# A minibinder for a Staphylococcaceae XRE family regulator

The target was a DNA-binding XRE family transcriptional regulator from Staphylococcaceae.

Target sequence: MKKFYQLYIARNEAGESTADVGKLIGLSKASYWNRENAITNFDLAEAFILAQHYGKTIEELFPEMVHMLQKKEVS

Starting minibinder sequence: MDLERMKRMYKEGKTAEEIKRIAKKEGVPSDKVFAFLFYHMTSKEELAKAKSKEEILEILREKLGFLSESTLEKLVEDIEILKELE

This is the structural model for those sequences.
């Protein structure tokens, strides 16, 4: 099963719900949950807003997305 | 809608979420929204000091090195427009 684990950890450490974080990027609770669990994709703007919120880089918060982008370029 | 309108919304005190939501509703490409947010929220001082496309590109390679060179070159173009709107 795949999900954005660093994002999941950061949200729980901050004591924030999926609804709380969804509001930060204009998503419903369900839409955010789908993104965090890698059912749907974050776009770069969404990833950037969350990175700023948690004080991390996109590479730190979304290593799974970075890996996918690097794999696509090599392919 | 374009980068100038997003700059106006930012100056009016709108949040990044509000700007992204309005831009998406009006069909602005997500790449332009990202360029706007990145410029204004993280790197404005460094990018404002850059005097050439190559200096801008070097800053982007350092901060966004996971993106392809072609993507970075497109971002350079958007950043140049944002600098002119200052």
């Amino acid at each position: 099963m795949k999900k954005f684990y660093q994002l999941y950890i950061a949200r729980n450490e901050a004591g924030e719900s999926t609804a709380d974080v969804g509001k930060l990027i204009g998503l419903s609770k369900a839409s955010y949950w789908n993104r965090e669990n890698a059912i749907t994709n974050f776009d770069l703007a969404e990833a950037f807003i969350l990175a700023q919120h948690y004080g991390k880089t996109i590479e730190e918060l979304f290593p799974e997305m970075v890996h996918m982008l690097q794999k696509k370029e090599v392919s | 809608m374009d980068l100038e309108r997003m700059k106006r919304m930012y100056k009016e005190g709108k949040t990044a979420e509000e700007i992204k939501r309005i831009a998406k509703k009006e069909g602005v490409p997500s790449d332009k929204v990202f360029a706007f947010l990145f410029y204004h929220m993280t790197s404005k001082e460094e990018l404002a000091k850059a005097k050439s496309k190559e200096e801008i590109l070097e800053i982007l390679r350092e901060k966004l090195g996971f993106l392809s060179e072609s993507t970075l070159e497109k971002l350079v173009e958007d950043i140049e427009i944002l600098k002119e709107l200052e």

All structures and binding outcomes described here were computed predictions, not measurements.

## Helix 3 and the following loop

The first candidate carried T42Q/L67Y. Judged against the starting design, the pair conferred greatly diminished predicted binding. Binder T42, in helix 3, had rested against target F48, and binder L67, in the following loop, against target L44. With both enlarged, the binder could not be placed reliably. Crowding was a possible cause, but neither substitution was tested alone, and both were dropped.

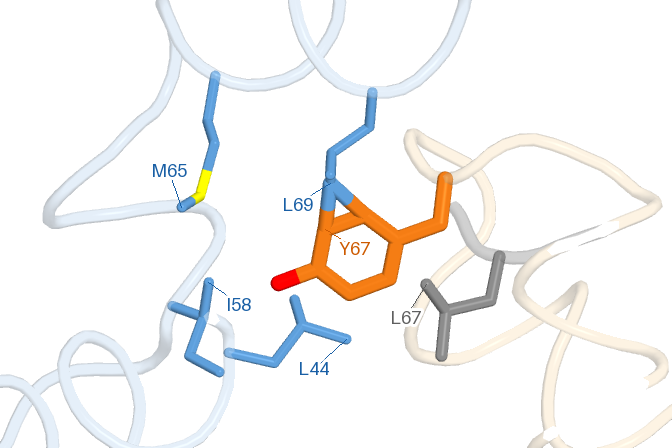
L67Y beside target L44, I58, M65 and L69, with the old side chain in gray, the new one in orange and target residues in blue. Throughout, dashed lines are the polar contacts of just the one model drawn; a bond that most other predictions lack is treated as absent in the text.

The predicted binding call for F34L was a large loss. In helix 3, binder F34 had covered target L44, A45 and F48, whereas leucine yielded no dependable model of the complex. The smaller side chain probably could not replace a broad aromatic face on this hydrophobic patch. The starting design remained the current lead.

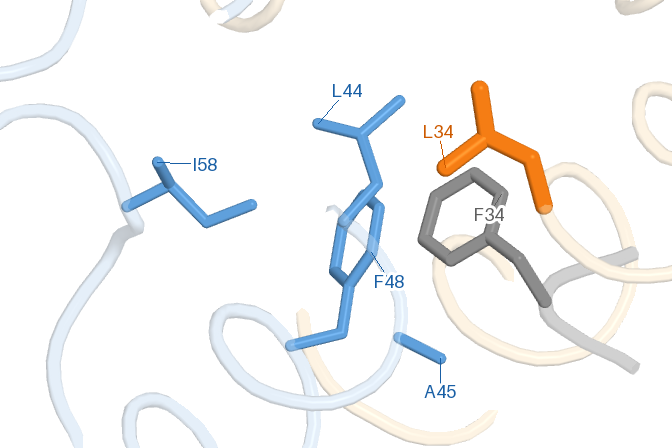
F34L with target L44, A45, F48 and I58.

## Helices 1 and 2 and loop position 66

Predicted affinity following E17V/F66Y turned out higher. In helix 2, binder V17 kept the glutamate's contacts with target L24 and I25 but lost G26. In the loop, binder Y66 retained target E59, V66 and L69 while exchanging I58 for Q70. Valine plausibly suited its nonpolar neighbors, and the tyrosine hydroxyl its partly polar surroundings, although the credit could not be divided. Both substitutions were carried forward.

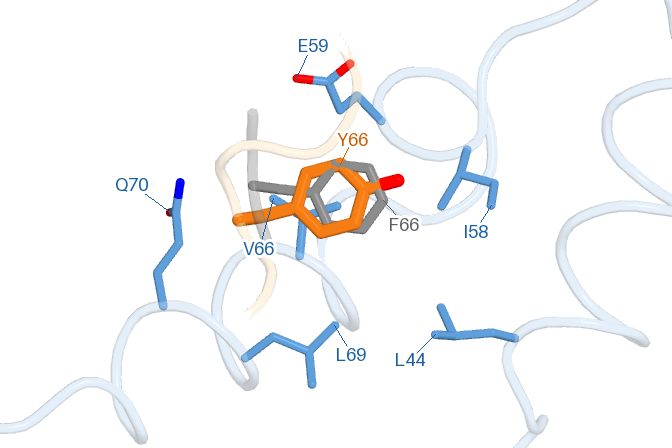
F66Y among target I58, E59, V66, L69 and Q70.

In the K20H variant, modelled recognition of the target was improved over the current lead. Binder K20, in helix 2, had touched target A45, E46 and I49 and formed a salt bridge with E46. Histidine gave up E46 and reached I25. Binder K24 took over the salt bridge and hydrogen-bonded to the backbone of target I25, though it also approached the like charge of target R35. These gains apparently outweighed the loss of contact between binder M41 and target Q52, and between binder T42 and target F48. K20H was kept.

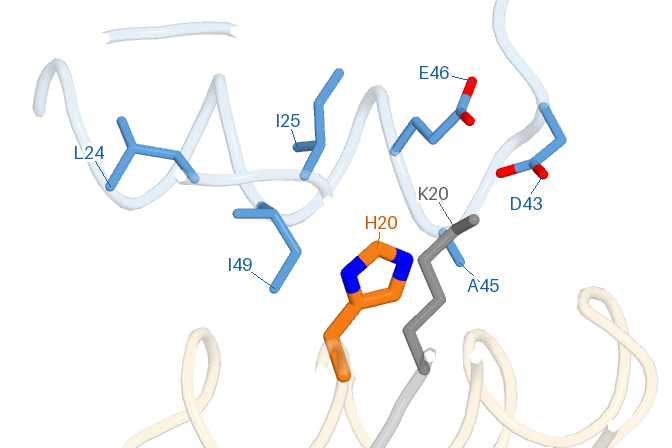
K20H near target I25, A45, E46 and I49.

Versus the current lead, the L3F variant was predicted to be the stronger binder. Neither leucine nor phenylalanine at this helix 1 position made lasting contact with the target. Elsewhere, binder K24 gained a hydrogen bond to the backbone of target G26 and left both R35 and E46, while binder H20 lost target A45. An indirect effect through the binder's own packing was conceivable, but the contacts gave no clear explanation. L3F joined the current lead.

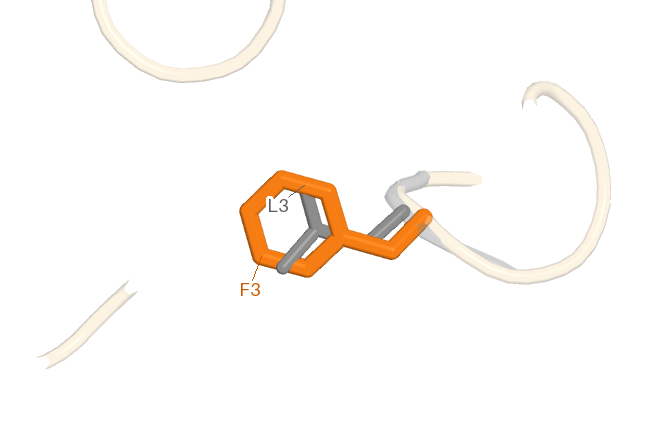
L3F, with no target residue near enough to be drawn.

## The surfaces around target V66 and F48

With Y66H on the binder, computed affinity decreased relative to the current lead. Binder Y66 had been lying against target E59, V66 and Q70, while histidine reached only V66. The smaller ring seemed unable to span this surface.

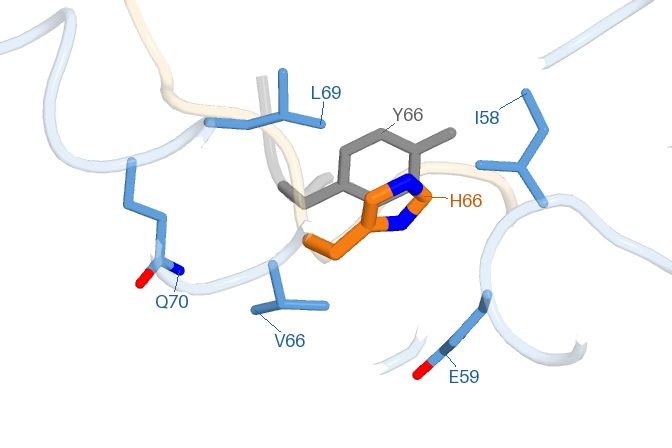
Y66H facing target E59, V66, L69 and Q70.

Judged against the current lead, Y66S conferred diminished predicted binding. Serine hydrogen-bonded to target E59, including through a backbone interaction, and still touched V66, but lost Q70. Binder H20 regained target A45, and binder K24 its salt bridge with target E46. The added polar interactions apparently did not repay the missing ring, so tyrosine stayed.

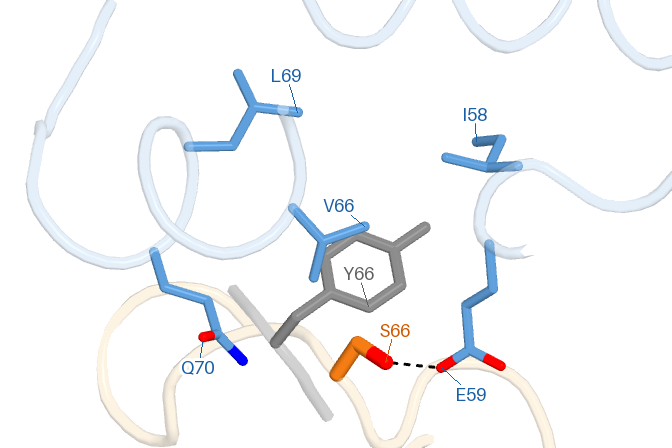
Y66S alongside target E59, V66, L69 and Q70.

The computed binding call for T42V was a loss. Binder T42 had only grazed target F48, and valine settled against it. Binder R21 gained a hydrogen bond to the backbone of target K23 and binder K24 paired with target E46, but binder Y66 lost target Q70. Closer packing at position 42 may have shifted the binder at the loop's expense, and the substitution was set aside.

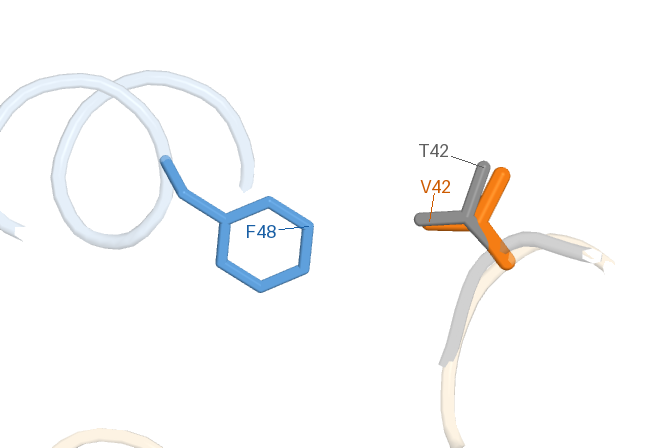
T42V next to target F48.

Predicted affinity following L37W/Y66H turned out far lower. Binder L37, in helix 3, had met target F48, and binder Y66 had met target E59, V66 and Q70, but the new candidate had no trustworthy docked arrangement. Since Y66H alone had cost less, the bulky tryptophan probably added to the damage.

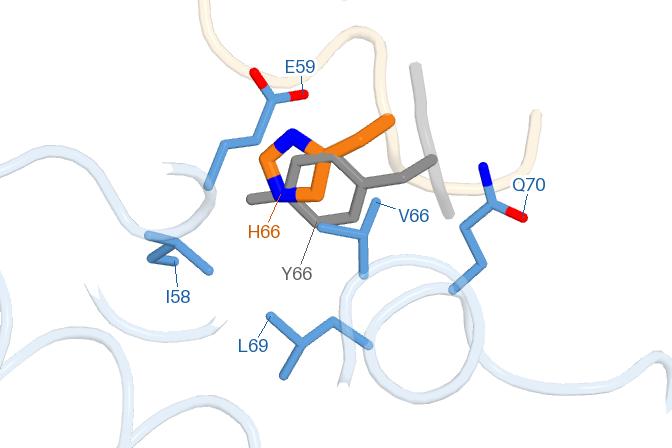
Y66H, from the L37W/Y66H pair, with target E59, V66, L69 and Q70.

In the single L37W variant, modelled recognition was far poorer than in the current lead. Tryptophan still contacted target F48, but binder K24 lost its hydrogen bonds to the backbone of target I25 and G26 and lay near E46 and R35 instead. A new hydrogen bond from binder H20 to the target I25 backbone did not make up the difference. The large indole may have altered how the neighboring helix sat, and leucine was retained.

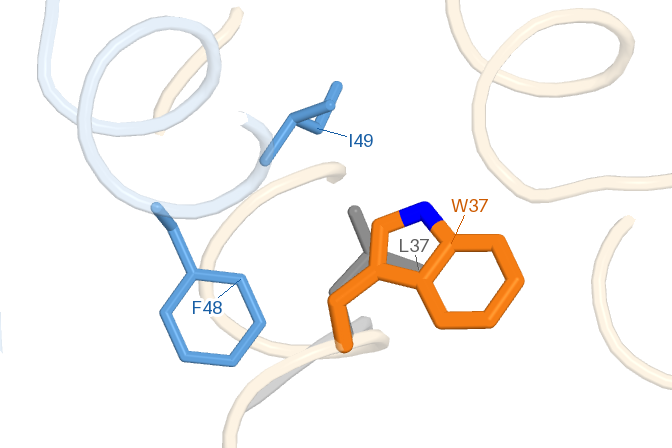
L37W beside target F48 and I49.

## Helices 2 and 3 and loop position 68

Versus the current lead, the H20I variant was predicted to be much the weaker binder. Binder H20 had bridged target I25 and I49, whereas isoleucine kept only I49. Binder K24 lost its hydrogen bond to the target G26 backbone while regaining the E46 salt bridge, and binder L37 and T42 gained contact with target I49 and F48, respectively. The hold around target I25 and G26 seemed to matter more than these additions.

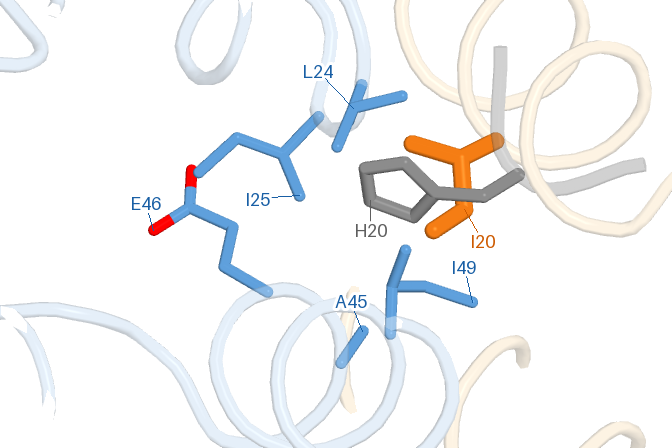
H20I among target I25, A45, E46 and I49.

With F34L introduced again, now into the current lead, computed affinity decreased sharply. Leucine touched target L44 and F48 but missed A45, which phenylalanine had covered. Although binder V17 picked up target I25, binder H20 slid from I25 toward A45 and E46, and binder K24 lost its hydrogen bonds to the target backbone. Underfilling this site appeared to unsettle helix 2 as well.

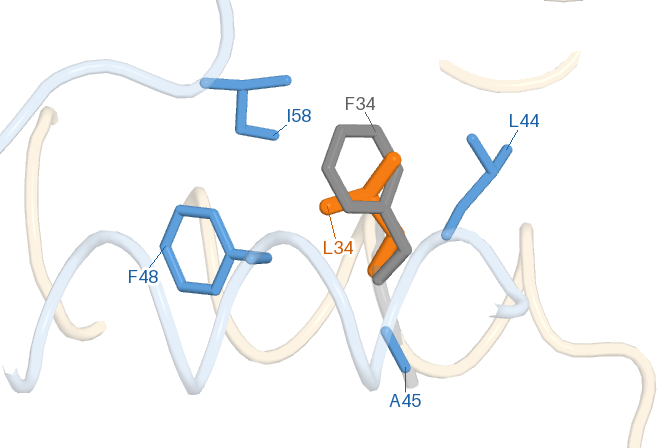
F34L against target L44, A45, F48 and I58.

Judged against the current lead, S68N conferred essentially no change in predicted binding. Serine and asparagine at this loop position each only brushed target E73, so exchanging one small polar group for another probably had little to act on. Serine stayed.

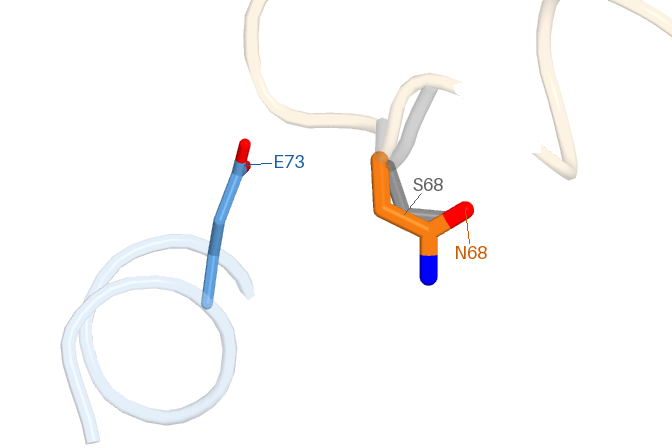
S68N near target E73.

The predicted binding call for F34I was a large loss. The contacts of binder F34 with target L44, A45 and F48 gave way to an uncertain placement of the whole binder. Together with the leucine results, this suggested that hydrophobicity was insufficient without the size and flat shape of the ring.

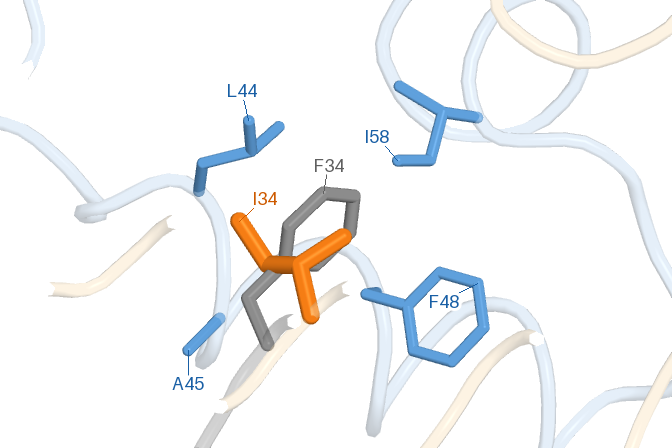
F34I with target L44, A45, F48 and I58.

Computed affinity following V33L/L37R turned out far lower. In helix 3, binder V33 had sat against target A45 and binder L37 against target F48, and no reliable complex emerged once they were replaced. Leucine may have crowded the alanine, or arginine may have put a charge into a nonpolar contact, but the pair did not separate these possibilities.

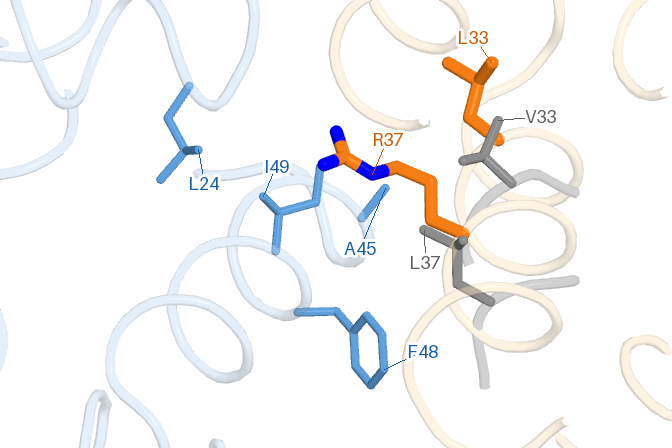
V33L and L37R beside target L24, A45, F48 and I49.

In the H20Y/F34L variant, modelled recognition was far poorer than in the current lead. Binder H20 had engaged target I25 and I49, and binder F34 the patch around target A45, but the new side chains could not be located with confidence. F34L alone had already been very costly, so the effect of tyrosine remained unknown. Neither substitution was kept.

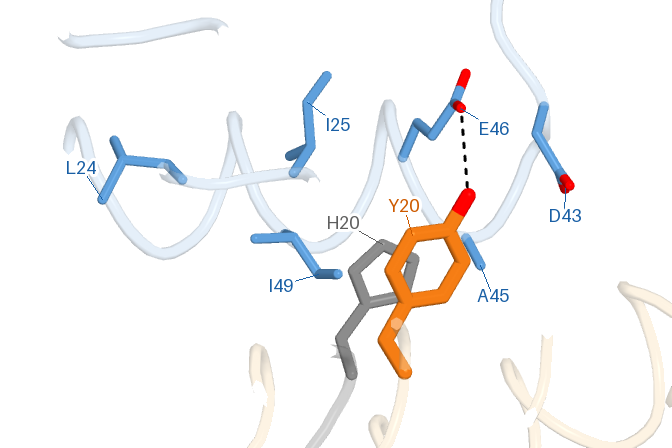
H20Y near target I25, A45, E46 and I49.

Versus the current lead, the T42G variant was predicted to be the stronger binder. Glycine, like threonine, made only glancing contact with target F48, while binder L37 gained contact with target I49. Removing the side chain may have let helix 3 seat more comfortably, a reading consistent with the poorer result for valine. T42G was adopted.

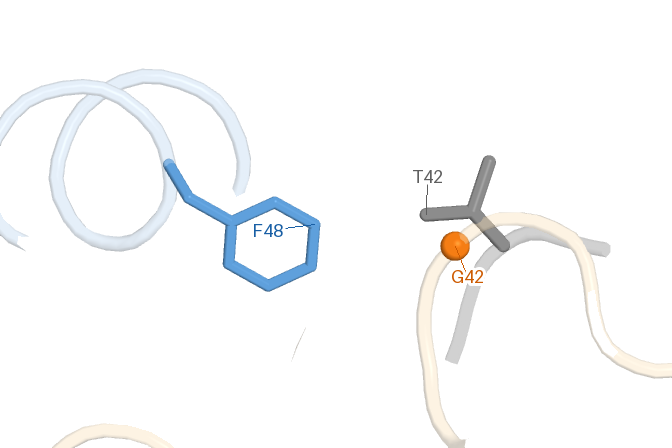
T42G next to target F48.

## The interface as a whole

The best design carried L3F/E17V/K20H/T42G/F66Y. It was predicted to bind far better than the starting design, and its interface was modelled with confidence.

Final minibinder sequence: MDFERMKRMYKEGKTAVEIHRIAKKEGVPSDKVFAFLFYHMGSKEELAKAKSKEEILEILREKLGYLSESTLEKLVEDIEILKELE

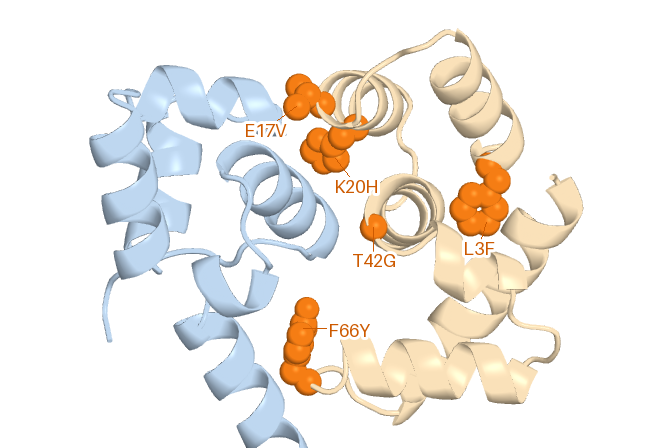
The final complex, with the target in pale blue, the binder in pale orange and the side chains that differ from the start as orange spheres.

The predictions favored a closely fitted hydrophobic face on helix 3, with binder V33, F34, L37 and M41 covering target L44, A45, F48 and I49. Position 34 did best with its aromatic ring, position 37 with a moderate aliphatic side chain, and position 42 with no side chain at all.

Around that core, they favored binder H20 spanning target I25 and I49, and binder K24 free to hydrogen-bond to the backbone of target I25 and G26. In the loop, a large aromatic residue at binder position 66 reached across target E59, V66, L69 and Q70. Binder F3 helped without steady contact, while binder V17 was assessed only together with Y66.

The changes to avoid, on these predictions, were leucine or isoleucine at binder position 34, tryptophan at 37, isoleucine at 20, valine at 42, and smaller polar residues at 66. An added salt bridge or hydrogen bond did not compensate when the fit to the target's nonpolar surface was disturbed.